Redesigning a minibinder against a Rubrobacter acetyltransferase

How can one small protein complement a surface where aromatic rings, aliphatic side chains and charges of both signs lie close together? It has to cover the greasy parts without stranding polar groups away from water. That is the problem posed by this site on the [ribosomal protein bS18]-alanine N-acetyltransferase of Rubrobacter.

Target sequence: MGEGGAPVLRPMQRSDLDAVMEIERVSFETPWSRWSYAAELKSPFSTYLVLELEGRLAGYIGAKRIADELHIMTVAVRPDCRRQGWARRLLRAVLEANPGVVRVHLEVRRGNYPARRLYESLGFEPVGVRPRYYEGREDAILMSLNL

The starting binder, 94 residues with two helices: RKFQFTLEELLEAFEANDEEYEERLEEIEERLEEVEEEEDDADDDGGGRGGESSAEELEEELAQVKRDQKRVRRTWKPLFKTLRRAMKRARKAQ

This is the structural model for those sequences.
């Protein structure tokens, strides 16, 4: 990465949604709708951030804060940018944007071992299972991080 | 940015958020009915019509938004659990 290639983390805007939807469709079997992204961007409880590399969207994270608890709604990195630590960077950025949170929650596919290992390395612990949560056939592991 | 809200503000926010999803679902359902009427009015001769706003696309969006609403509703469950615990402690203190 050259001198001008520093990563940029910034709030997601509606103008990002075409690029977000491109990554969403290749990252998740049941993607969020564009309408739902737009609706959640307006909410004062939401924090949605994008990561840009060289002016191109490389990933994003969305979270909803209710009281002192934060729920990670989505996190994705463009396939050609994966395994370079960007998901970890996005998770840290959303926590920095929400000072005073004492607990973080997320769901992850039982079989997504890379993501589960990443979350465990950040201190998340499994706290439950939601049977057949993904497409009616794959369990979700519920994970929480106490801060 | 505001990070602290009263219980009443949180409950109102939940209701407003959920109503926004309900209104969108109603809009999609209404549009679906309109499209299906338009397709029926084409004399059922099988002369296909432009399908980008087809009933199938609207049905897919309806399913997407319903799933999204359920997921958003779930993010509020920790709040309700916290409230139940607080109410139990208040009753014990009497």
């Amino acid at each position: 990465m050259g001198e001008g290639g520093a990563p940029v983390l910034r709030p997601m805007q509606r103008s990002d949604l075409d690029a977000v939807m491109e990554i969403e469709r290749v990252s998740f079997e049941t993607p969020w709708s564009r309408w739902s992204y737009a609706a959640e961007l307006k909410s004062p409880f939401s924090t949605y951030l994008v990561l840009e590399l060289e002016g191109r969207l490389a990933g994003y994270i969305g979270a909803k804060r209710i009281a002192d608890e934060l729920h990670i709604m989505t996190v994705a990195v463009r396939p050609d940018c994966r395994r370079q630590g960007w998901a970890r960077r996005l998770l840290r950025a959303v926590l920095e944007a929400n000072p005073g949170v004492v607990r973080v929650h997320l769901e992850v596919r039982r079989g997504n071992y890379p993501a589960r290992r990443l979350y465990e390395s950040l201190g998340f612990e499994p706290v439950g299972v939601r049977p057949r949560y993904y497409e009616g056939r794959e369990d979700a592991i519920l994970m929480s991080l106490n801060l | 940015r505001k990070f602290q809200f009263t219980l009443e503000e949180l409950l109102e926010a939940f209701e407003a958020n959920d109503e926004e999803y309900e209104e969108r679902l109603e809009e999609i359902e209404e549009r679906l009915e309109e499209v299906e009427e338009e397709e029926d009015d084409a004399d059922d001769d099988g002369g296909g019509r432009g399908g980008e706003s087809s009933a199938e696309e609207l049905e897919e969006e309806l399913a997407q938004v319903k799933r999204d609403q359920k997921r958003v509703r779930r993010t509020w469950k920790p709040l309700f659990k916290t409230l139940r615990r607080a109410m139990k402690r208040a009753r014990k203190a009497q």

All structures and binding outcomes here come from computation, and none has been measured. Each mutant is built from and compared with the best design so far, called the parent. Substitutions are always in the binder.

1. Problem: In helix 2, binder Arg71 lies against target Trp32 and Met73 and hydrogen-bonds to the latter's backbone. Is R71L predicted to strengthen or weaken binding? Solution: It is predicted to weaken it, so the parent stays. Leucine only grazes target Trp32, and the binder shifts. It probably lacks the reach and hydrogen-bond donors that let arginine fit here.

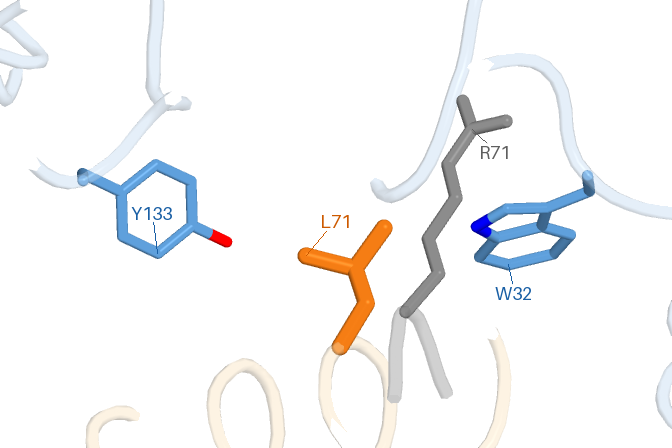
R71L beside target Trp32 and Tyr133, with the old side chain gray, the new one orange and target residues blue. These views use one predicted model apiece and draw its polar contacts as dashes; some don't hold up in repeat predictions, and the text doesn't count them.

2. Problem: In helix 1, binder Arg24 rests on target Trp35. Does the R24W mutant hold the target more tightly? Solution: Seemingly not; its predicted grip loosens greatly, and it is dropped. The new ring still meets target Trp35. Binder Arg1 loses its hydrogen bonds, but the contacts do not explain so large a loss.

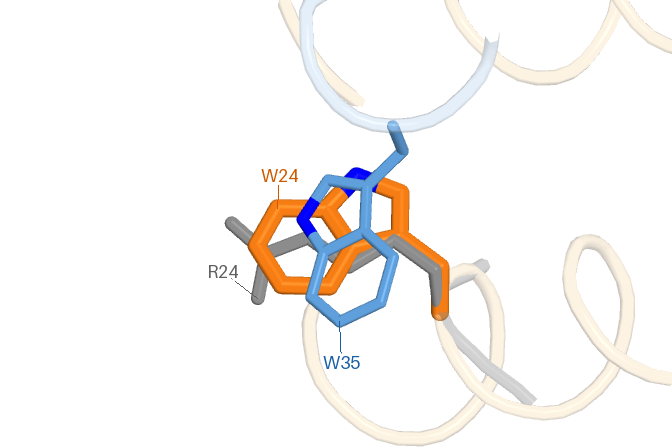
R24W beside target Trp35.

3. Problem: Binder Thr75, in helix 2, contacts target His71 and Met73. Can you tell whether T75S improves affinity? Solution: Predicted affinity is steady, and the parent remains. Serine just brushes target Met73 and Tyr133, while the binder shifts and its Phe3 makes a backbone hydrogen bond with target Ala67. Such gains may offset the missing methyl group.

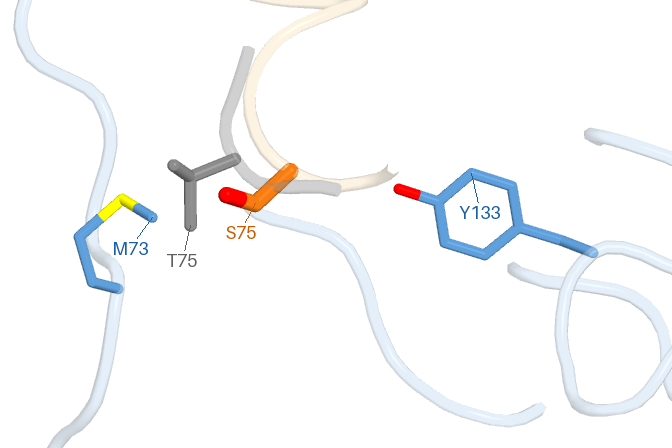
T75S with target Met73 and Tyr133.

4. Problem: Binder Pro78, in helix 2, scarcely reaches target Glu69. Does P78T bind more tightly than the parent? Solution: No, modelled binding is essentially unchanged, and the mutant is set aside. Threonine finds no lasting partner, suggesting that this position contributes little in this pose.

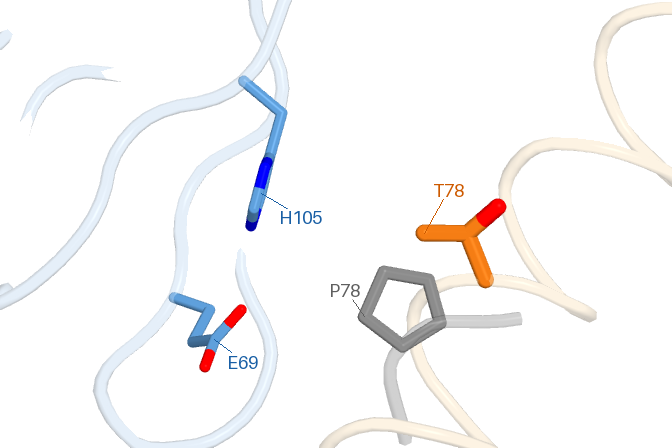
P78T with target Glu69 and His105.

5. Problem: Binder Arg1, in the opening loop, hydrogen-bonds to target Pro44, Ser46 and Thr47. Binder Glu20 and Arg24 touch target Trp35, with Glu20 also salt-bridging target Lys42, and binder Arg74 lies against target Arg130 and Tyr133. Does R1Y+E20L+R24Y+R74F make a weaker binder? Solution: No, predicted binding is about the same, and the parent stays. Binder Tyr1 meets target Pro99, while binder Tyr24 keeps a contact with target Trp35 that Leu20 nearly loses. Binder Phe74 lies on target His71, Glu107 and Arg130. Relief of charge repulsion there may balance the lost polar bonds.

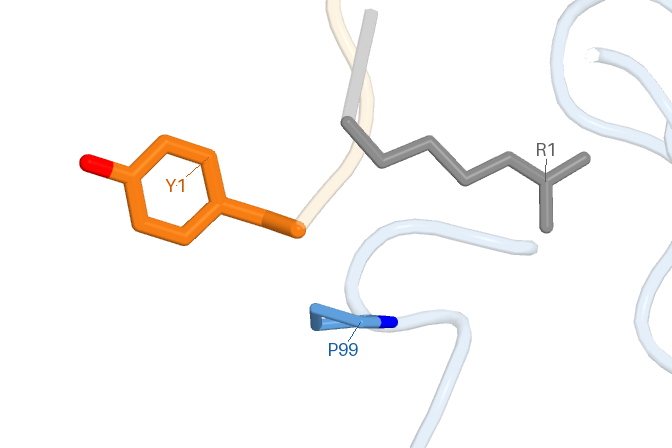
R1Y with target Pro99.

6. Problem: Binder Trp76, in helix 2, covers target Phe45 and Ile66. How does W76K affect the bound state? Solution: The modelled bound state is destabilised, so tryptophan stays. Lysine makes no steady contact, and its flexible, charged chain is probably a poor cover for two hydrophobic residues.

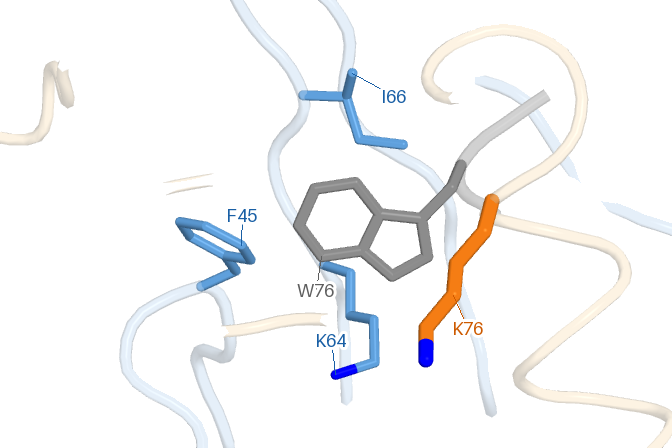
W76K with target Phe45, Lys64 and Ile66.

7. Problem: Binder Tyr21, in helix 1, sits against target Trp35 and Ser36 and hydrogen-bonds to target Glu40. Is Y21N predicted to strengthen or weaken binding? Solution: It is predicted to weaken it greatly, and is discarded. No reliable pose emerges, so the new contacts are unknown. Asparagine may be too short to combine packing with a distant hydrogen bond.

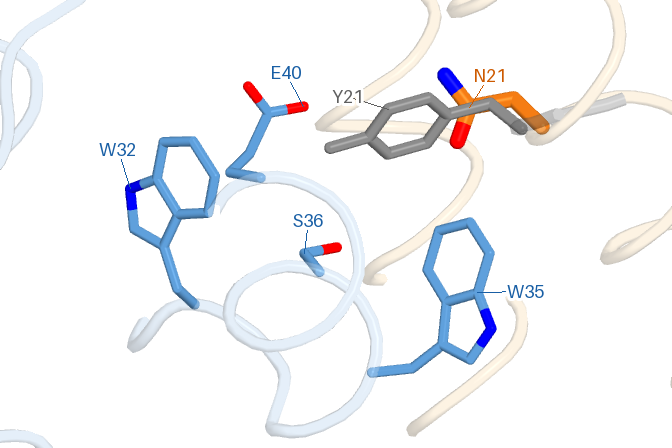
Y21N laid onto the parent's pose, with target Trp32, Trp35, Ser36 and Glu40.

8. Problem: Binder Arg1 bonds to target Pro44, Ser46 and Thr47, binder Phe5 and Ala13 touch target Phe45, and binder Leu79 touches target Ile66. Does R1I+F5Y+A13W+L79Y hold on more tightly? Solution: Seemingly not; its computed grip stays similar, and the parent remains. Binder Ile1 and Tyr5 make little or no contact. However, binder Trp13 covers target Pro44 and Phe45, and binder Tyr79 adds hydrogen bonds to target Glu69 and His71, so gains and losses may cancel.

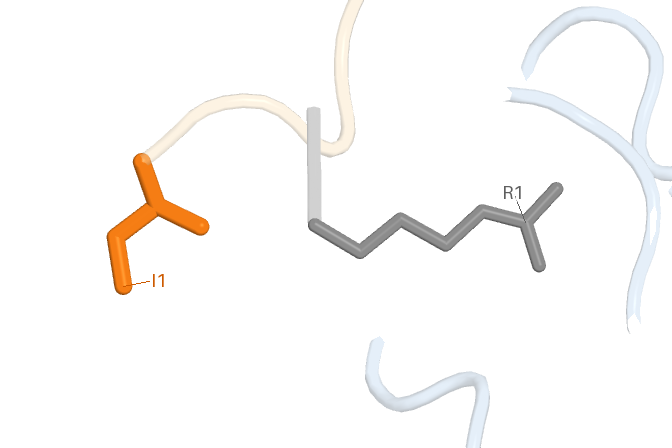
R1I, with no target residue near enough to draw.

9. Problem: Binder Thr82, in helix 2, has no steady target contact. Would you say that T82S improves affinity? Solution: Yes, predicted affinity improves, and this mutant becomes the parent. Serine touches target Ile66 and hydrogen-bonds to target Glu69 and His71. The pose shifts, bringing binder Phe5 and Leu10 onto target Ile66 too. Shedding a methyl group may let the hydroxyl approach its polar partners.

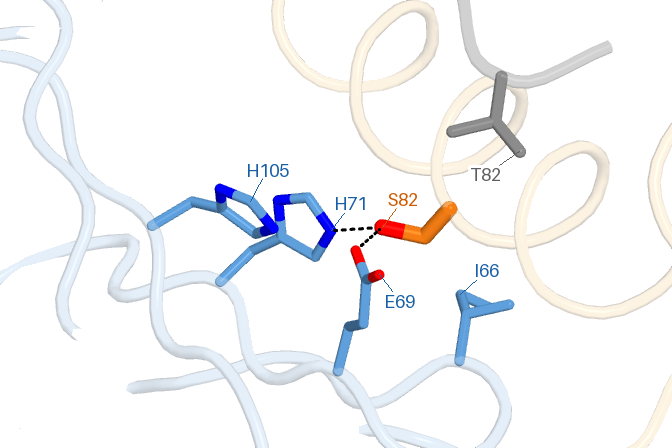
T82S with target Ile66, Glu69, His71 and His105.

10. Problem: Binder Glu61, in helix 2, has no regular partner on the target. Does E61W bind more tightly than the parent? Solution: No, predicted binding is far weaker, and glutamate stays. Tryptophan finds no partner either. Binder Leu10 leaves target Ile66 and binder Arg71 loses its packing on target Thr30, but these changes hardly account for the size of the effect.

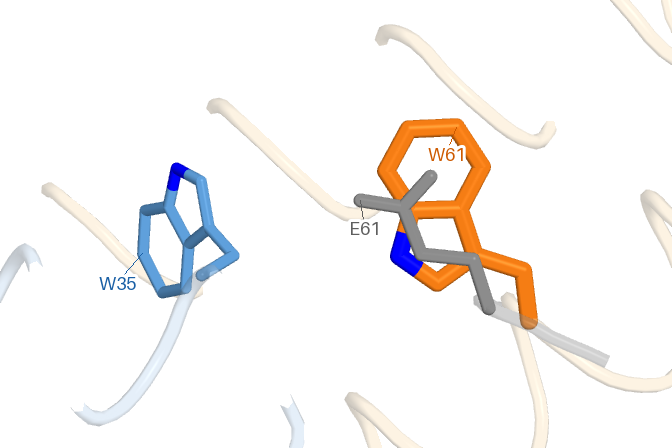
E61W with target Trp35.

11. Problem: Binder Val72, in helix 2, leans on target Trp32. Does V72M make a weaker binder? Solution: No, it is predicted to make a stronger one, which becomes the parent. Methionine touches the same ring. Its longer, flexible chain may fit more snugly, although no new contact explains the gain.

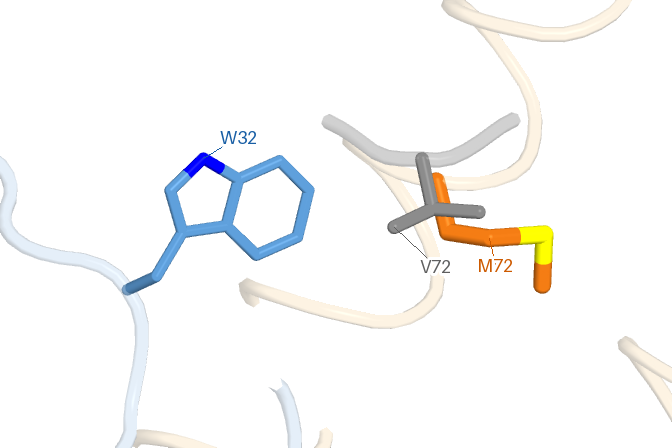
V72M with target Trp32.

12. Problem: Binder Asp68 and Arg71 both touch target Trp32. The aspartate hydrogen-bonds to target Ser33 and Ser36, and the arginine to the backbone of target Thr30 and Pro31. Binder Pro78 grazes target His71, Glu107 and Arg130, and binder Arg89 salt-bridges target Asp68 and Glu69. What does D68V+R71W+P78Y+R89Y do to the bound state? Solution: The computed bound state is strongly destabilised, and the parent stays. Binder Val68 and Trp71 still meet target Trp32 in a shifted pose, and binder Trp71 and Tyr78 bond to target Tyr133 and His105 respectively. Binder Tyr89 has no steady contact. Losing the old polar network probably outweighs these gains, though no single substitution can be blamed.

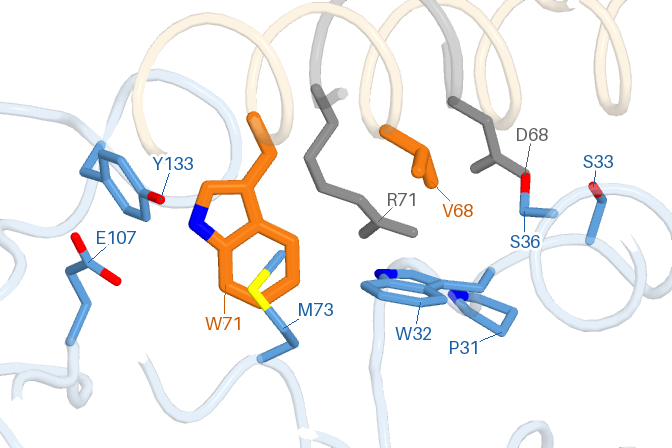
R71W and D68V with target residues including Trp32, Ser33, Ser36, Met73 and Tyr133.

13. Problem: Binder Glu20 brushes target Trp35 and Lys42, and binder Gln64 touches target Ser33. Binder Pro78 skims target His71, Glu107 and Arg130, while binder Leu79 rests on target Lys64, Ile66 and His71. Is E20M+Q64M+P78L+L79M predicted to strengthen or weaken binding? Solution: It is predicted to strengthen it, and all four substitutions enter the parent. Binder Met20 covers target Trp35 and Ala39, binder Met64 meets target Pro31 and Ser33, and binder Met79 spans target Phe45, Lys64 and Ile66. Binder Leu78 remains peripheral. Broader nonpolar packing probably helps, but the credit belongs to the set.

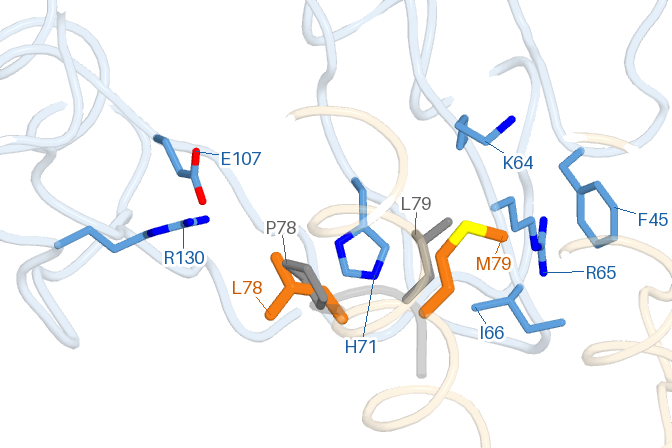
L79M and P78L with target residues including Phe45, Lys64, Ile66, His71 and Glu107.

14. Problem: Binder Arg1 now only grazes target Arg65 and Asn98. Does the R1N mutant hold on more tightly? Solution: Seemingly not; its predicted grip stays similar, and it is not kept. Asparagine makes no lasting contact, and there is apparently little to lose at this chain end.

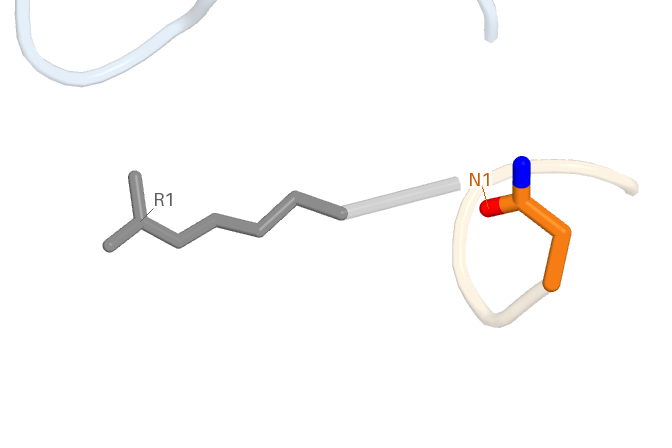
R1N, with no target residue close enough to show.

15. Problem: Binder Arg67, in helix 2, lies against target Thr30. Can you judge whether R67S improves affinity? Solution: Computed affinity is steady, so the parent remains. Serine hardly reaches target Thr30, but binder Arg71 gains a hydrogen bond to the backbone of target Pro31, which may compensate.

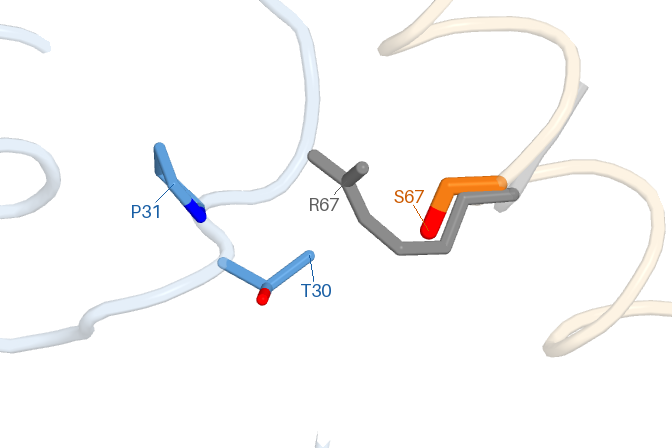
R67S with target Thr30 and Pro31.

16. Problem: Binder Arg24 still rests on target Trp35. Does R24K bind more tightly than the parent? Solution: No, predicted binding is essentially unchanged, and arginine stays. Lysine keeps the contact, presumably because it offers the ring a similarly long, positively charged chain.

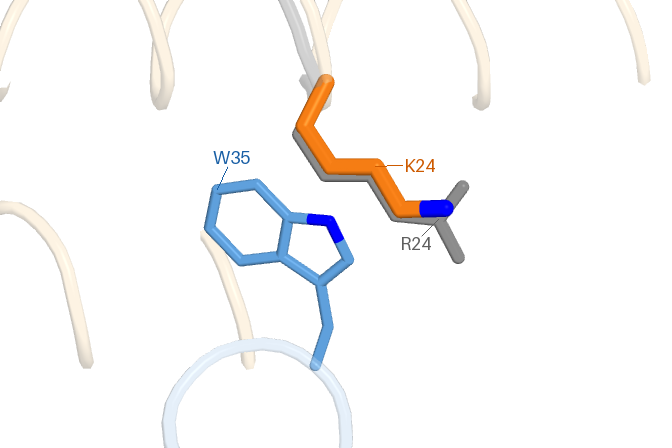
R24K with target Trp35.

17. Problem: Binder Phe5 and Leu10 both touch target Phe45 and Ile66, and binder Met64 meets target Pro31 and Ser33. Binder Asp68 lies on target Trp32 and bonds to target Ser33 and Ser36. Does F5Y+L10M+M64Y+D68T make a weaker binder? Solution: Yes, it is predicted to be weaker and is dropped. Binder Tyr5 and Met10 preserve the old contacts, but binder Tyr64 keeps only target Pro31, and binder Thr68 merely touches target Ser36. The lost aspartate hydrogen bonds are a plausible cause, though this mutant does not isolate them.

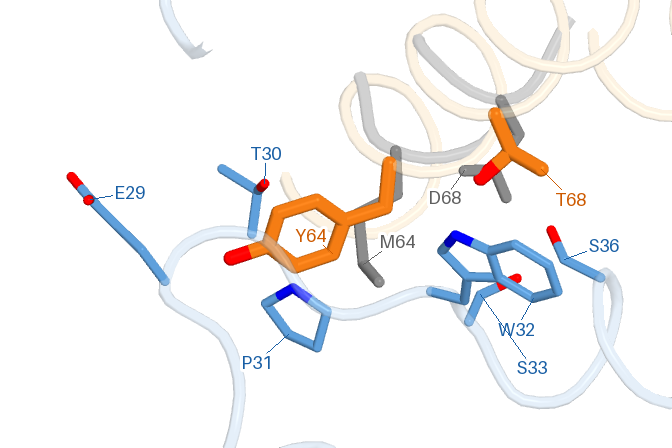
D68T and M64Y with target residues including Pro31, Trp32, Ser33 and Ser36.

18. Problem: Binder Asn17 grazes target Glu40, and binder Trp76 covers target Phe45 and Lys64. Binder Ser82 bonds to target Glu69 and His71, and binder Ala86 brushes target Ala67 and Asp68. How would you characterise the effect of N17H+W76A+S82K+A86K on the bound state? Solution: The modelled bound state is destabilised, and the parent stays. Binder His17, Lys82 and Lys86 form polar links to target Glu40, His105 and Asp68 respectively. Yet binder Ala76 makes no steady contact, and the pose shifts, with binder Phe5 leaving target Phe45 and Ile66. The new links probably cannot repay the lost aromatic packing and serine bonds.

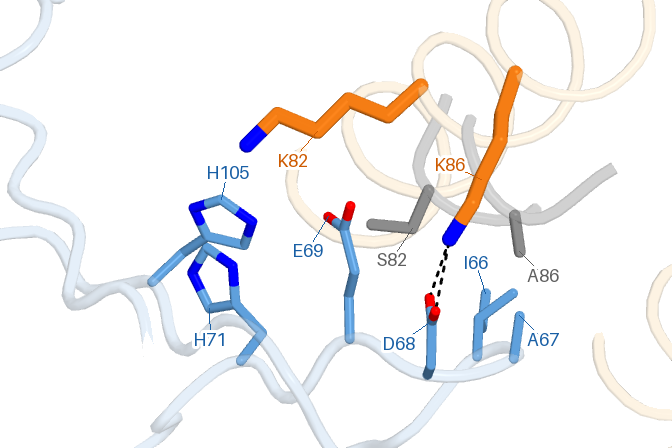
S82K and A86K with target residues including Asp68, Glu69, His71 and His105.

The best design is mutant 13, which carries E20M+Q64M+V72M+P78L+L79M+T82S. It has a confidently modelled interface and is predicted to bind far better than the start.

Final sequence: RKFQFTLEELLEAFEANDEMYEERLEEIEERLEEVEEEEDDADDDGGGRGGESSAEELEEELAMVKRDQKRMRRTWKLMFKSLRRAMKRARKAQ

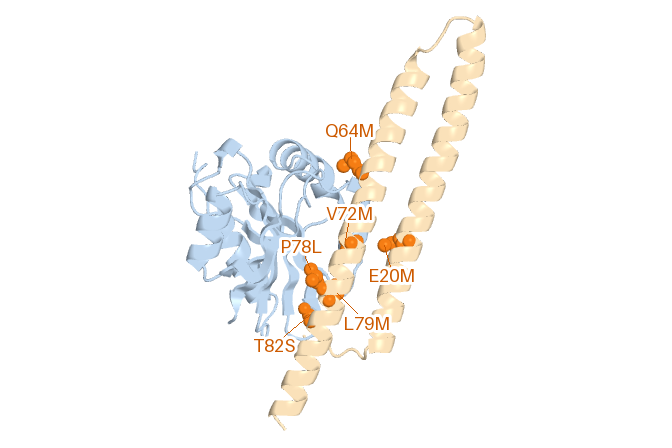
The final complex, with the target pale blue, the binder pale orange and side chains that differ from the start as orange spheres.

What does this target want from a binder? The predictions favor nonpolar cover for two patches. Around target Phe45 and Ile66, it comes from binder Phe5, Leu10, a large ring at 76 and Met79. Around target Trp32 and Trp35, it comes from binder Tyr21 and flexible methionines at 20 and 72, with Met64 nearby. Of these methionines, only Met72 is tested alone.

The predictions also favor well-placed polar groups along binder helix 2: a long hydrogen-bond donor at 71 for the target backbone, a small hydroxyl at 82 for target Glu69 and His71, and, judging from combined mutants, aspartate at 68 for target Ser33 and Ser36 and perhaps arginine at 89 for target Asp68 and Glu69. Binder positions 1, 67, 75 and 78 appear more forgiving. The predictions disfavor shrinking binder Tyr21, replacing Arg71 with leucine or Trp76 with lysine, placing tryptophan at 24 or 61, and trading the polar network for hydrophobic bulk.